Designing a minibinder for a bacterial FAS1-like dehydratase domain

The edge of a beta strand offers backbone hydrogen bonds to any partner that lines up with it, while a cluster of helices calls for side chains of matching shape and polarity. The site on this target, a bacterial FAS1-like dehydratase domain-containing protein, has both, and a 66-residue minibinder has to fit them at once.

Target sequence: MARAMNEDERLLMCPENLREGMKLGPIFYVVMPEQVEAFARATANANPLYTSPSERIAPPTMRLQDYGLLIAAHFRGGSGGIHARHRSEFYEPMRVGQTVRTDGRITRTWRKRGKFYFELEYESRDAETEELLVRHAMTAVLLREGAMQ

Starting binder: MSKYEKIIADAVDFILNQPQLPDAEVEIEEEKKKLPNGKYEYSVKIKMKNKDGDKKEYEIKVIGDD

Backbone model:
Amino acid sequence: MARAMNEDERLLMCPENLREGMKLGPIFYVVMPEQVEAFARATANANPLYTSPSERIAPPTMRLQDYGLLIAAHFRGGSGGIHARHRSEFYEPMRVGQTVRTDGRITRTWRKRGKFYFELEYESRDAETEELLVRHAMTAVLLREGAMQ
Amino acid sequence: MSKYEKIIADAVDFILNQPQLPDAEVEIEEEKKKLPNGKYEYSVKIKMKNKDGDKKEYEIKVIGDD
């Protein structure tokens, strides 16, 4: 990690800094063939949809963890959520070469039995056409120690 | 099996093979539902719970043609 470059203005990930309505992102990435190939090998997935030279799409499961990218772009110390619930709705496949824009919003925060919970909704669109590709919602419990910088 | 059903099956396989709750019991429920616009919703719910009371839930939906 490049610690000399980590003096930044990102908020510490803690209950005081997680507010309903708060927007995260956008983040942008290109679906690279190397990433799709590496993901398929690492997961031992031989499905031809993910390895075909002619109609290669990214496995939808590559995107389930995009909330981590959004959190890291906005917060420091943000490794500390226990993922409790995840919901994803895929409308269109992501294709190799596509530029994807992903945006998020904290939709709920609450306390229950001494634990701090939050819900993050995030969605991905084609960055050029704005076509909706996938929508996600995740719920997590914030871990105190994971919020340290 | 349609490509959408294959995508759901791949998602189930991926989720079940990730580091998850140790020794968790797993419940899986798959569904195909026709939408008002003539497309279909292919879905799966995966619920995991272990003996320590830890739980995780996933719900994956793919919208597409039949």

Every structure and outcome here is a computer prediction, with no experiment to confirm it.

At the start, the binder's third strand pairs with the target's strand from Ala84 to Phe90. Along the binder's first helix, Lys3 touches target Leu49, Ile7 rests on target Pro60, Asp10 hydrogen bonds to target Asn47 and Tyr50, and Phe14 sits among target Phe39, Thr43, Thr61 and Leu64. Each variant is built from, and compared with, the best design so far, called the working design.

1. What do I7V, F14T and K61R do to the starting binder? Prediction: The variant is less likely to bind, and the model cannot place it reliably. Both helix replacements remove nonpolar bulk, which may loosen the fit around target Pro60 and Phe39, though the strand replacement could also contribute. The start remains the working design.

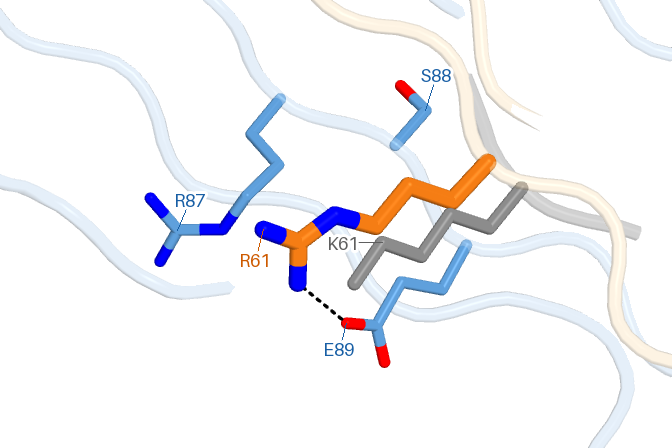
K61R beside target Arg87, Ser88 and Glu89, with the old side chain gray, the new one orange and the target's residues blue. These views use one predicted model apiece and draw its polar contacts as dashes; the text counts only contacts that most of the models share.

2. How does the binder fare with D10H, F14Y and V62A? Prediction: Binding is less likely, and the variant is set aside. Its position on the target is uncertain, so explanations are tentative: histidine may not reproduce the hydrogen bonds of binder Asp10, and alanine offers target Phe90 less surface than valine does.

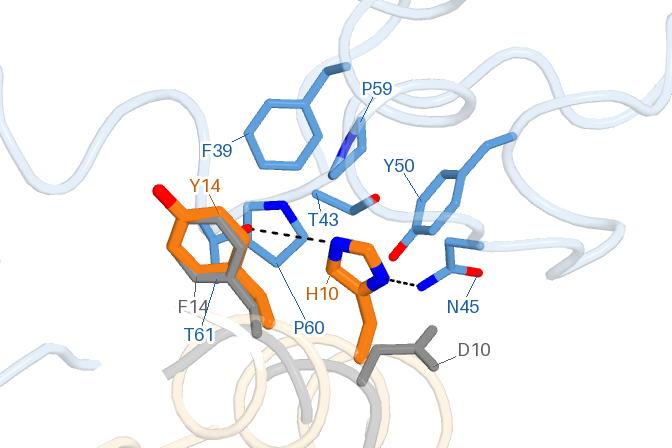
D10H and F14Y near target Phe39, Asn45, Tyr50 and Thr61.

3. What follows from I7K, K56Y and I63W? Prediction: This variant is far less likely to bind and is dropped. No dependable bound arrangement emerges. Lysine brings a charge to the position that meets nonpolar target Pro60, and tryptophan may be too bulky beside target Tyr91.

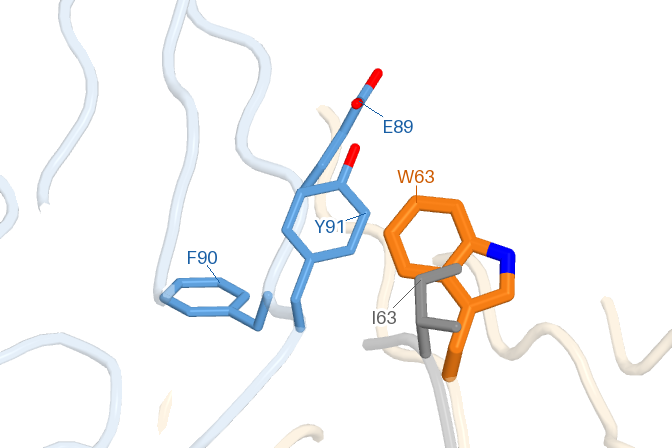
I63W with target Glu89, Phe90 and Tyr91.

4. What about shortening two side chains with D10S and E57D? Prediction: The model finds binding less likely, so the working design stands. Again the placement is unresolved. Serine may fall short of target Asn47 and Tyr50, while aspartate, generally a poor strand former, may unsettle the pairing with target Ala84 and His86.

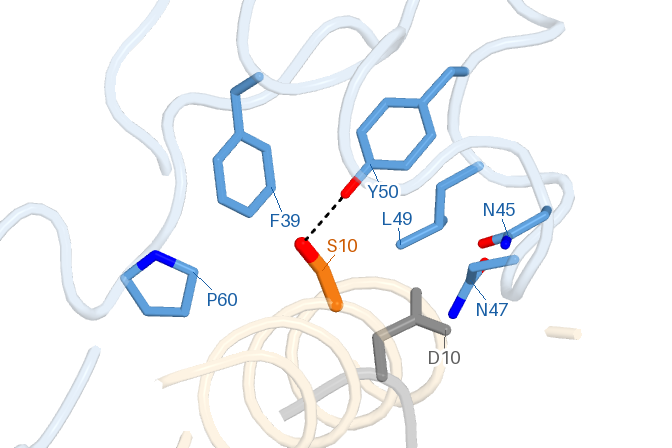
D10S among target Asn45, Asn47 and Tyr50.

5. How do D54Q and I63F affect the design? Prediction: The variant is more likely to bind and becomes the working design. Binder Phe63 keeps the backbone bond to target Phe90 and the contact with Tyr91, and also reaches Glu89. Binder position 54 has no lasting target contact before or after, so the ring's broader surface is a plausible explanation, although neither replacement is tested alone.

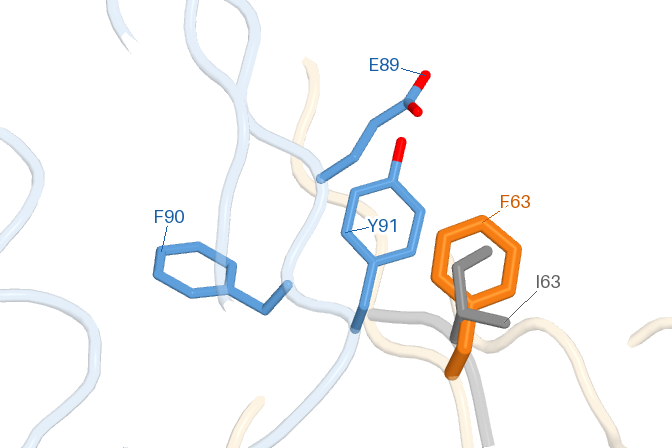
I63F alongside target Glu89, Phe90 and Tyr91.

6. What happens with F14M and F63W? Prediction: Binding becomes far less likely. Binder Met14 still touches target Phe39, Thr43 and Thr61 but loses Leu64, perhaps because a flexible chain fills this space less well than a ring. Binder Trp63 adds contact with target Phe90, a reminder that more contact need not mean a better design. Both phenylalanines stay.

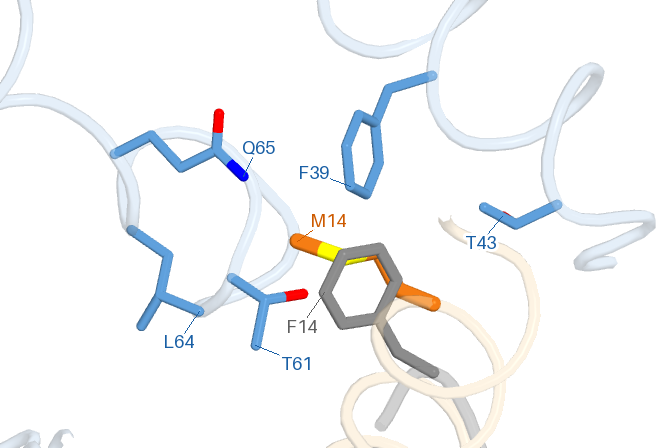
F14M among target Phe39, Thr43, Thr61 and Leu64.

7. Where do I7M and F63N lead? Prediction: They give a design far less likely to bind, which is discarded. Binder Met7 still meets target Pro60, but binder Asn63 keeps only the backbone bond, losing target Glu89 and Tyr91. Binder Phe14 also slips off target Leu64. Strand pairing seems to need side-chain support here.

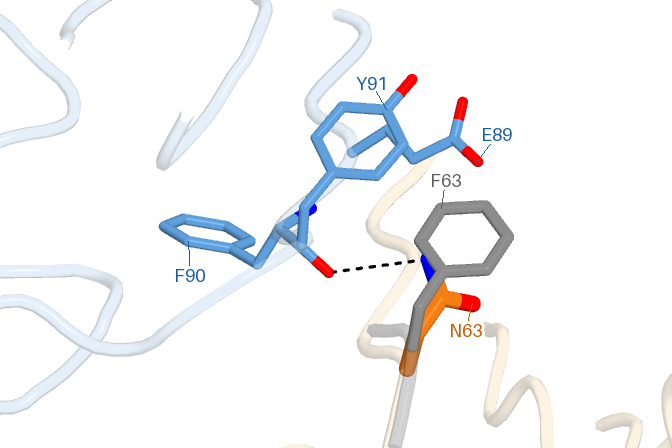
F63N near target Glu89, Phe90 and Tyr91.

8. What is the effect of A11E, E57Y and K61I? Prediction: By the model, binding is less likely, and none is kept. Binder Glu11 gains a hydrogen bond to the backbone of target Thr61, and binder Ile61 preserves its strand contacts. However, binder Tyr57 trades a salt bridge with target Arg85 for simple contact, and the helix loses its links to target Tyr50 and Leu64. The larger residue at binder position 11 may nudge the helix aside.

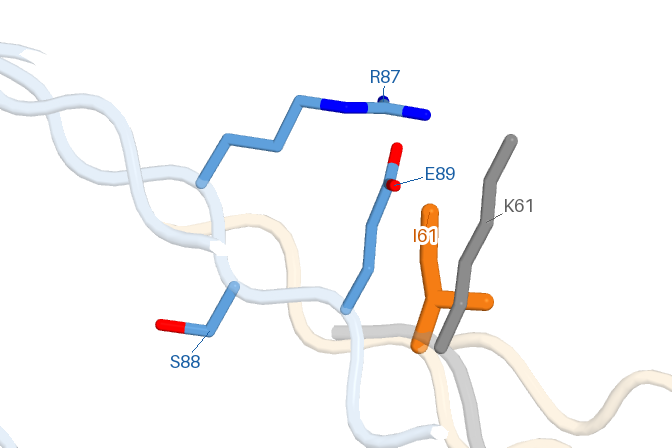
K61I beside target Arg87, Ser88 and Glu89.

9. How do F14Y, Y58W and D66N perform together? Prediction: Binding is more likely, and all three enter the working design. Binder Tyr14 gives up target Thr43 but retains Phe39, Thr61 and Leu64, and hydrogen bonds to Gln65. Binder Trp58 spans target His83 and His86, where tyrosine meets only His86; binder position 66 still makes no stable contact. Either new ring may help, though variant 2 shows that F14Y does not guarantee a gain.

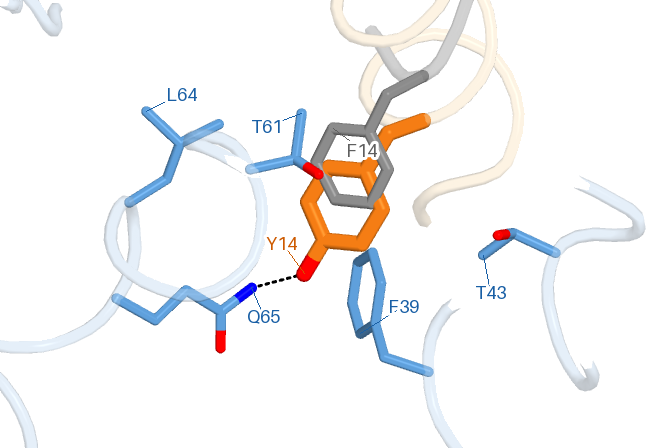
F14Y with target Phe39, Thr61, Leu64 and Gln65.

10. What comes of D10Y and K61H? Prediction: The variant is far less likely to bind and is not kept. Binder Asp10, which now hydrogen bonds to target Asn45 and Tyr50, gives way to a ring lying against Tyr50, Pro59 and Pro60. Binder Tyr14 also loses its bond to target Gln65. Binder His61 and Glu59 gain polar links to target Arg87, but these apparently cannot offset the changes along the helix.

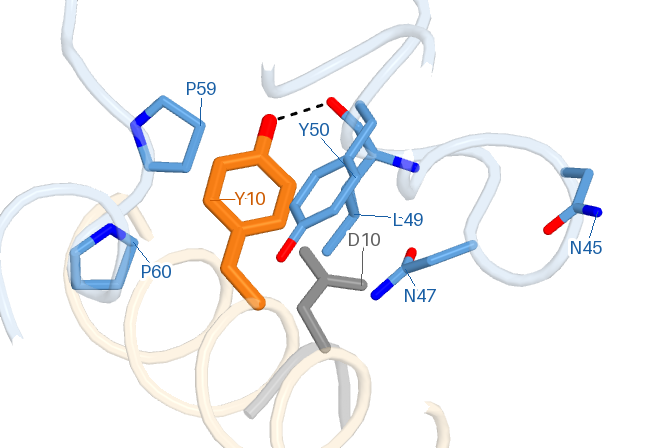
D10Y near target Asn45, Tyr50, Pro59 and Pro60.

11. What do K3P, E57N and I60V bring? Prediction: This combination is more likely to bind and is carried forward. Where binder Lys3 touches only target Leu49, Pro3 adds Pro48 and a backbone hydrogen bond to Asn47. Proline often suits a helix's first turn and may reseat this one: binder Tyr4 reaches target Leu49, binder Ala11 bonds through its backbone to target Thr61, and binder Tyr14 leans against target Gln65, while links to target Tyr50 and Phe39 disappear. Binder Asn57 stays paired but loses the salt bridge to target Arg85, and binder Val60 still meets target Phe90.

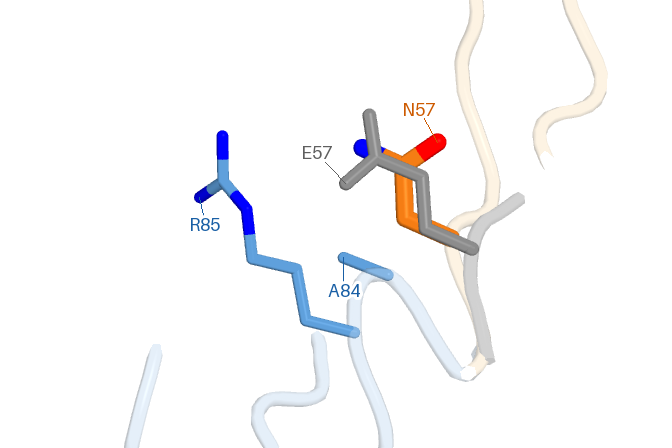
E57N beside target Ala84 and Arg85.

12. How does the design respond to A11V and N57E? Prediction: It is about as likely to bind as before, so the working design stays. Binder Glu57 restores the salt bridge with target Arg85. Meanwhile, binder Val11 touches target Thr61 without the backbone bond, and binder Pro3 loses target Pro48. The gains and losses may cancel, or each may matter little.

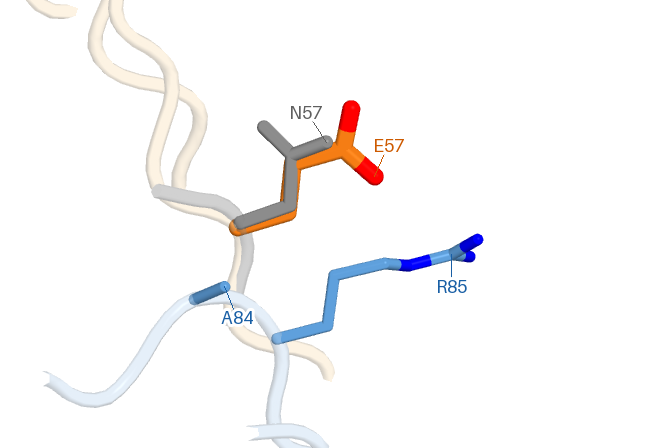
N57E with target Ala84 and Arg85.

13. What if P3K, N57E and V62I are combined? Prediction: Binding is far less likely, and the variant is dropped. The salt bridge to target Arg85 returns, and binder Ile62 maintains contact with target Phe90. Binder Lys3, however, loses target Asn47 and Pro48, and the helix's backbone bond to target Thr61 goes too, suggesting that the trouble lies in how the helix sits.

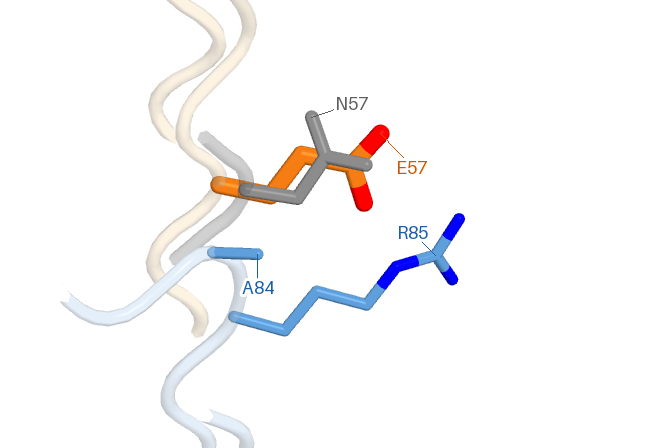
N57E next to target Ala84 and Arg85.

14. How do the strand replacements K55R, E59M and K61R fare? Prediction: The model rates the variant far less likely to bind. Binder Arg55 only grazes target Ala84, as lysine does, binder Met59 still lies against target Arg87, and binder Arg61 gains a salt bridge with target Glu89. Binder Ala11 loses its bond to target Thr61, but the contacts hardly explain so large a drop. Removing negative charge beside target Arg87 may contribute. None is kept.

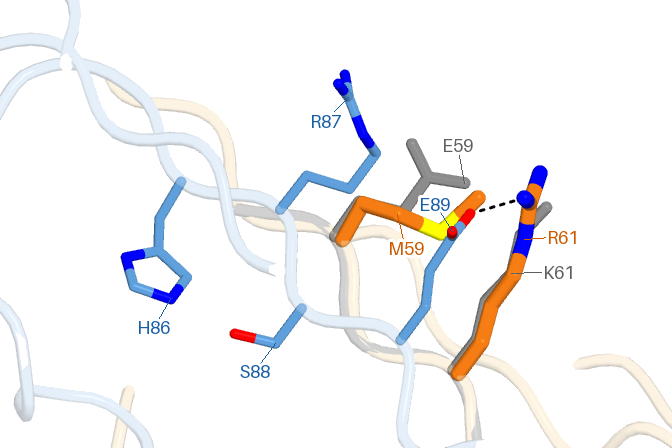
K61R and E59M along target His86, Arg87, Ser88 and Glu89.

15. What results from P3A, K55Y and E59L? Prediction: The design is far less likely to bind and is set aside. Binder Tyr55 gains contact with target Ala84, but binder Ala3 loses target Asn47 and Pro48 and merely brushes Leu49. Binder Leu59 preserves the pairing while offering target Arg87 no opposite charge. Losing either the proline or the glutamate could be costly.

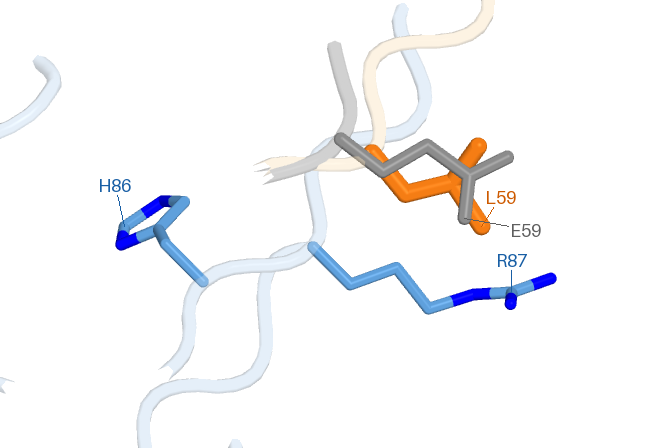
E59L beside target His86 and Arg87.

16. What do P3K and N57E do with no third replacement? Prediction: Binding is far less likely, leaving the working design unchanged. The helix sheds the same contacts as in variant 13, so a large drop does not require V62I. Binder Glu57 stays paired, here without a salt bridge. Because variant 12 tolerates N57E, losing binder Pro3 is the likelier cause.

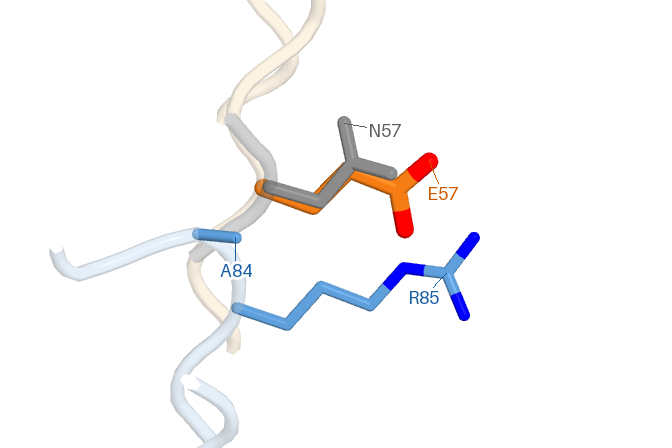
N57E near target Ala84 and Arg85.

17. How about K6H, K55W and V62Y? Prediction: These make the binder far less likely to bind and are discarded. Binder His6 gains target Leu49 and binder Trp55 settles against target Ala84, but binder Pro3 loses its hold on target Asn47, Pro48 and Leu49. Binder Tyr62, despite its size, scarcely reaches target Phe90. The new rings may displace better-fitting contacts.

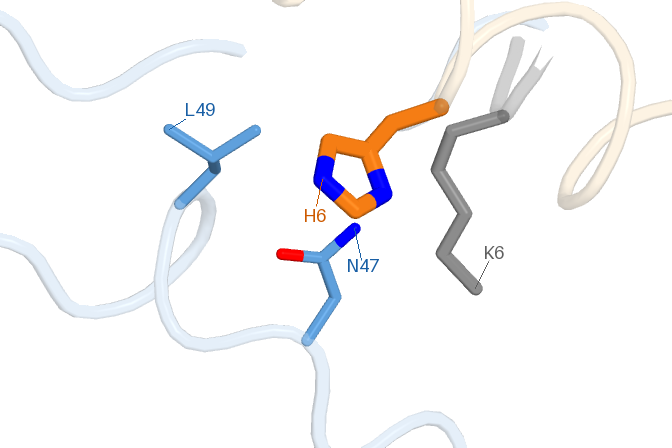
K6H near target Asn47 and Leu49, with the old binder laid onto the new pose.

18. What changes with E5D and N57E? Prediction: The variant is less likely to bind and is not adopted. Binder Glu57 regains the salt bridge to target Arg85, and binder position 5 has no consistent target contact either way, so the contacts do not explain the result. Aspartate's weaker preference for helices is one possibility.

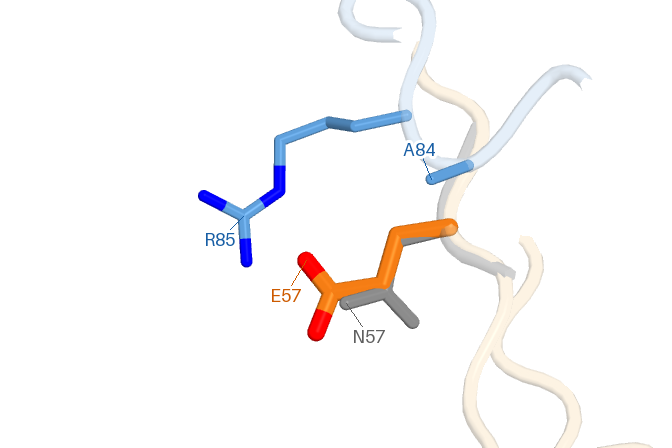
N57E alongside target Ala84 and Arg85.

The best design overall is variant 11, which the model finds far more likely to bind than the start, with a confidently predicted interface. It carries K3P, F14Y, D54Q, E57N, Y58W, I60V, I63F and D66N.

Final binder: MSPYEKIIADAVDYILNQPQLPDAEVEIEEEKKKLPNGKYEYSVKIKMKNKDGQKKNWEVKVFGDN

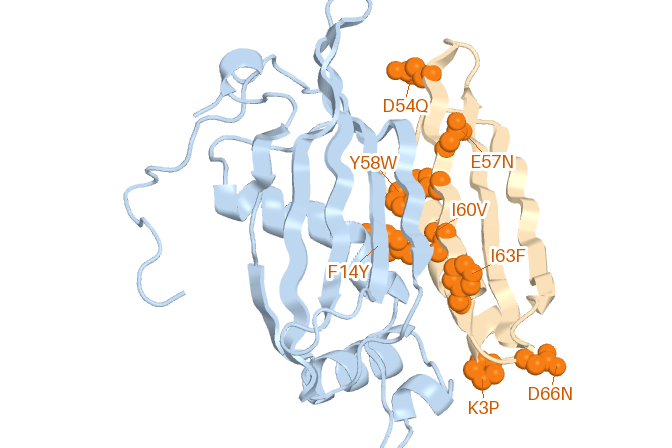
The whole final complex, with the target pale blue, the binder pale orange and side chains that differ from the start as orange spheres.

What does this target want from a binder? Since the replacements come in groups, preferences at single positions are inferences. The predictions favor a strand whose backbone pairs with target Ala84, His86, Ser88 and Phe90 through binder positions 57, 59, 61 and 63. Supporting it are binder Trp58 against target Leu64, His83 and His86, compact nonpolar residues at binder 60 and 62 against target Phe90, binder Glu59 beside target Arg87, and binder Phe63 on target Tyr91. A salt bridge to target Arg85 appears dispensable.

On the binder's helix, the predictions favor proline at 3 against target Pro48 and Leu49, a nonpolar residue at 7 on target Pro60, aspartate at 10 bonding to target Asn45, a small residue at 11 by target Thr61, and tyrosine at 14, whose ring and hydroxyl suit target Leu64 and Gln65. They argue against giving up binder Pro3, Asp10, Glu59 or the ring at 14, against a bulky ring at 62, and against tryptophan or a small polar side chain at 63.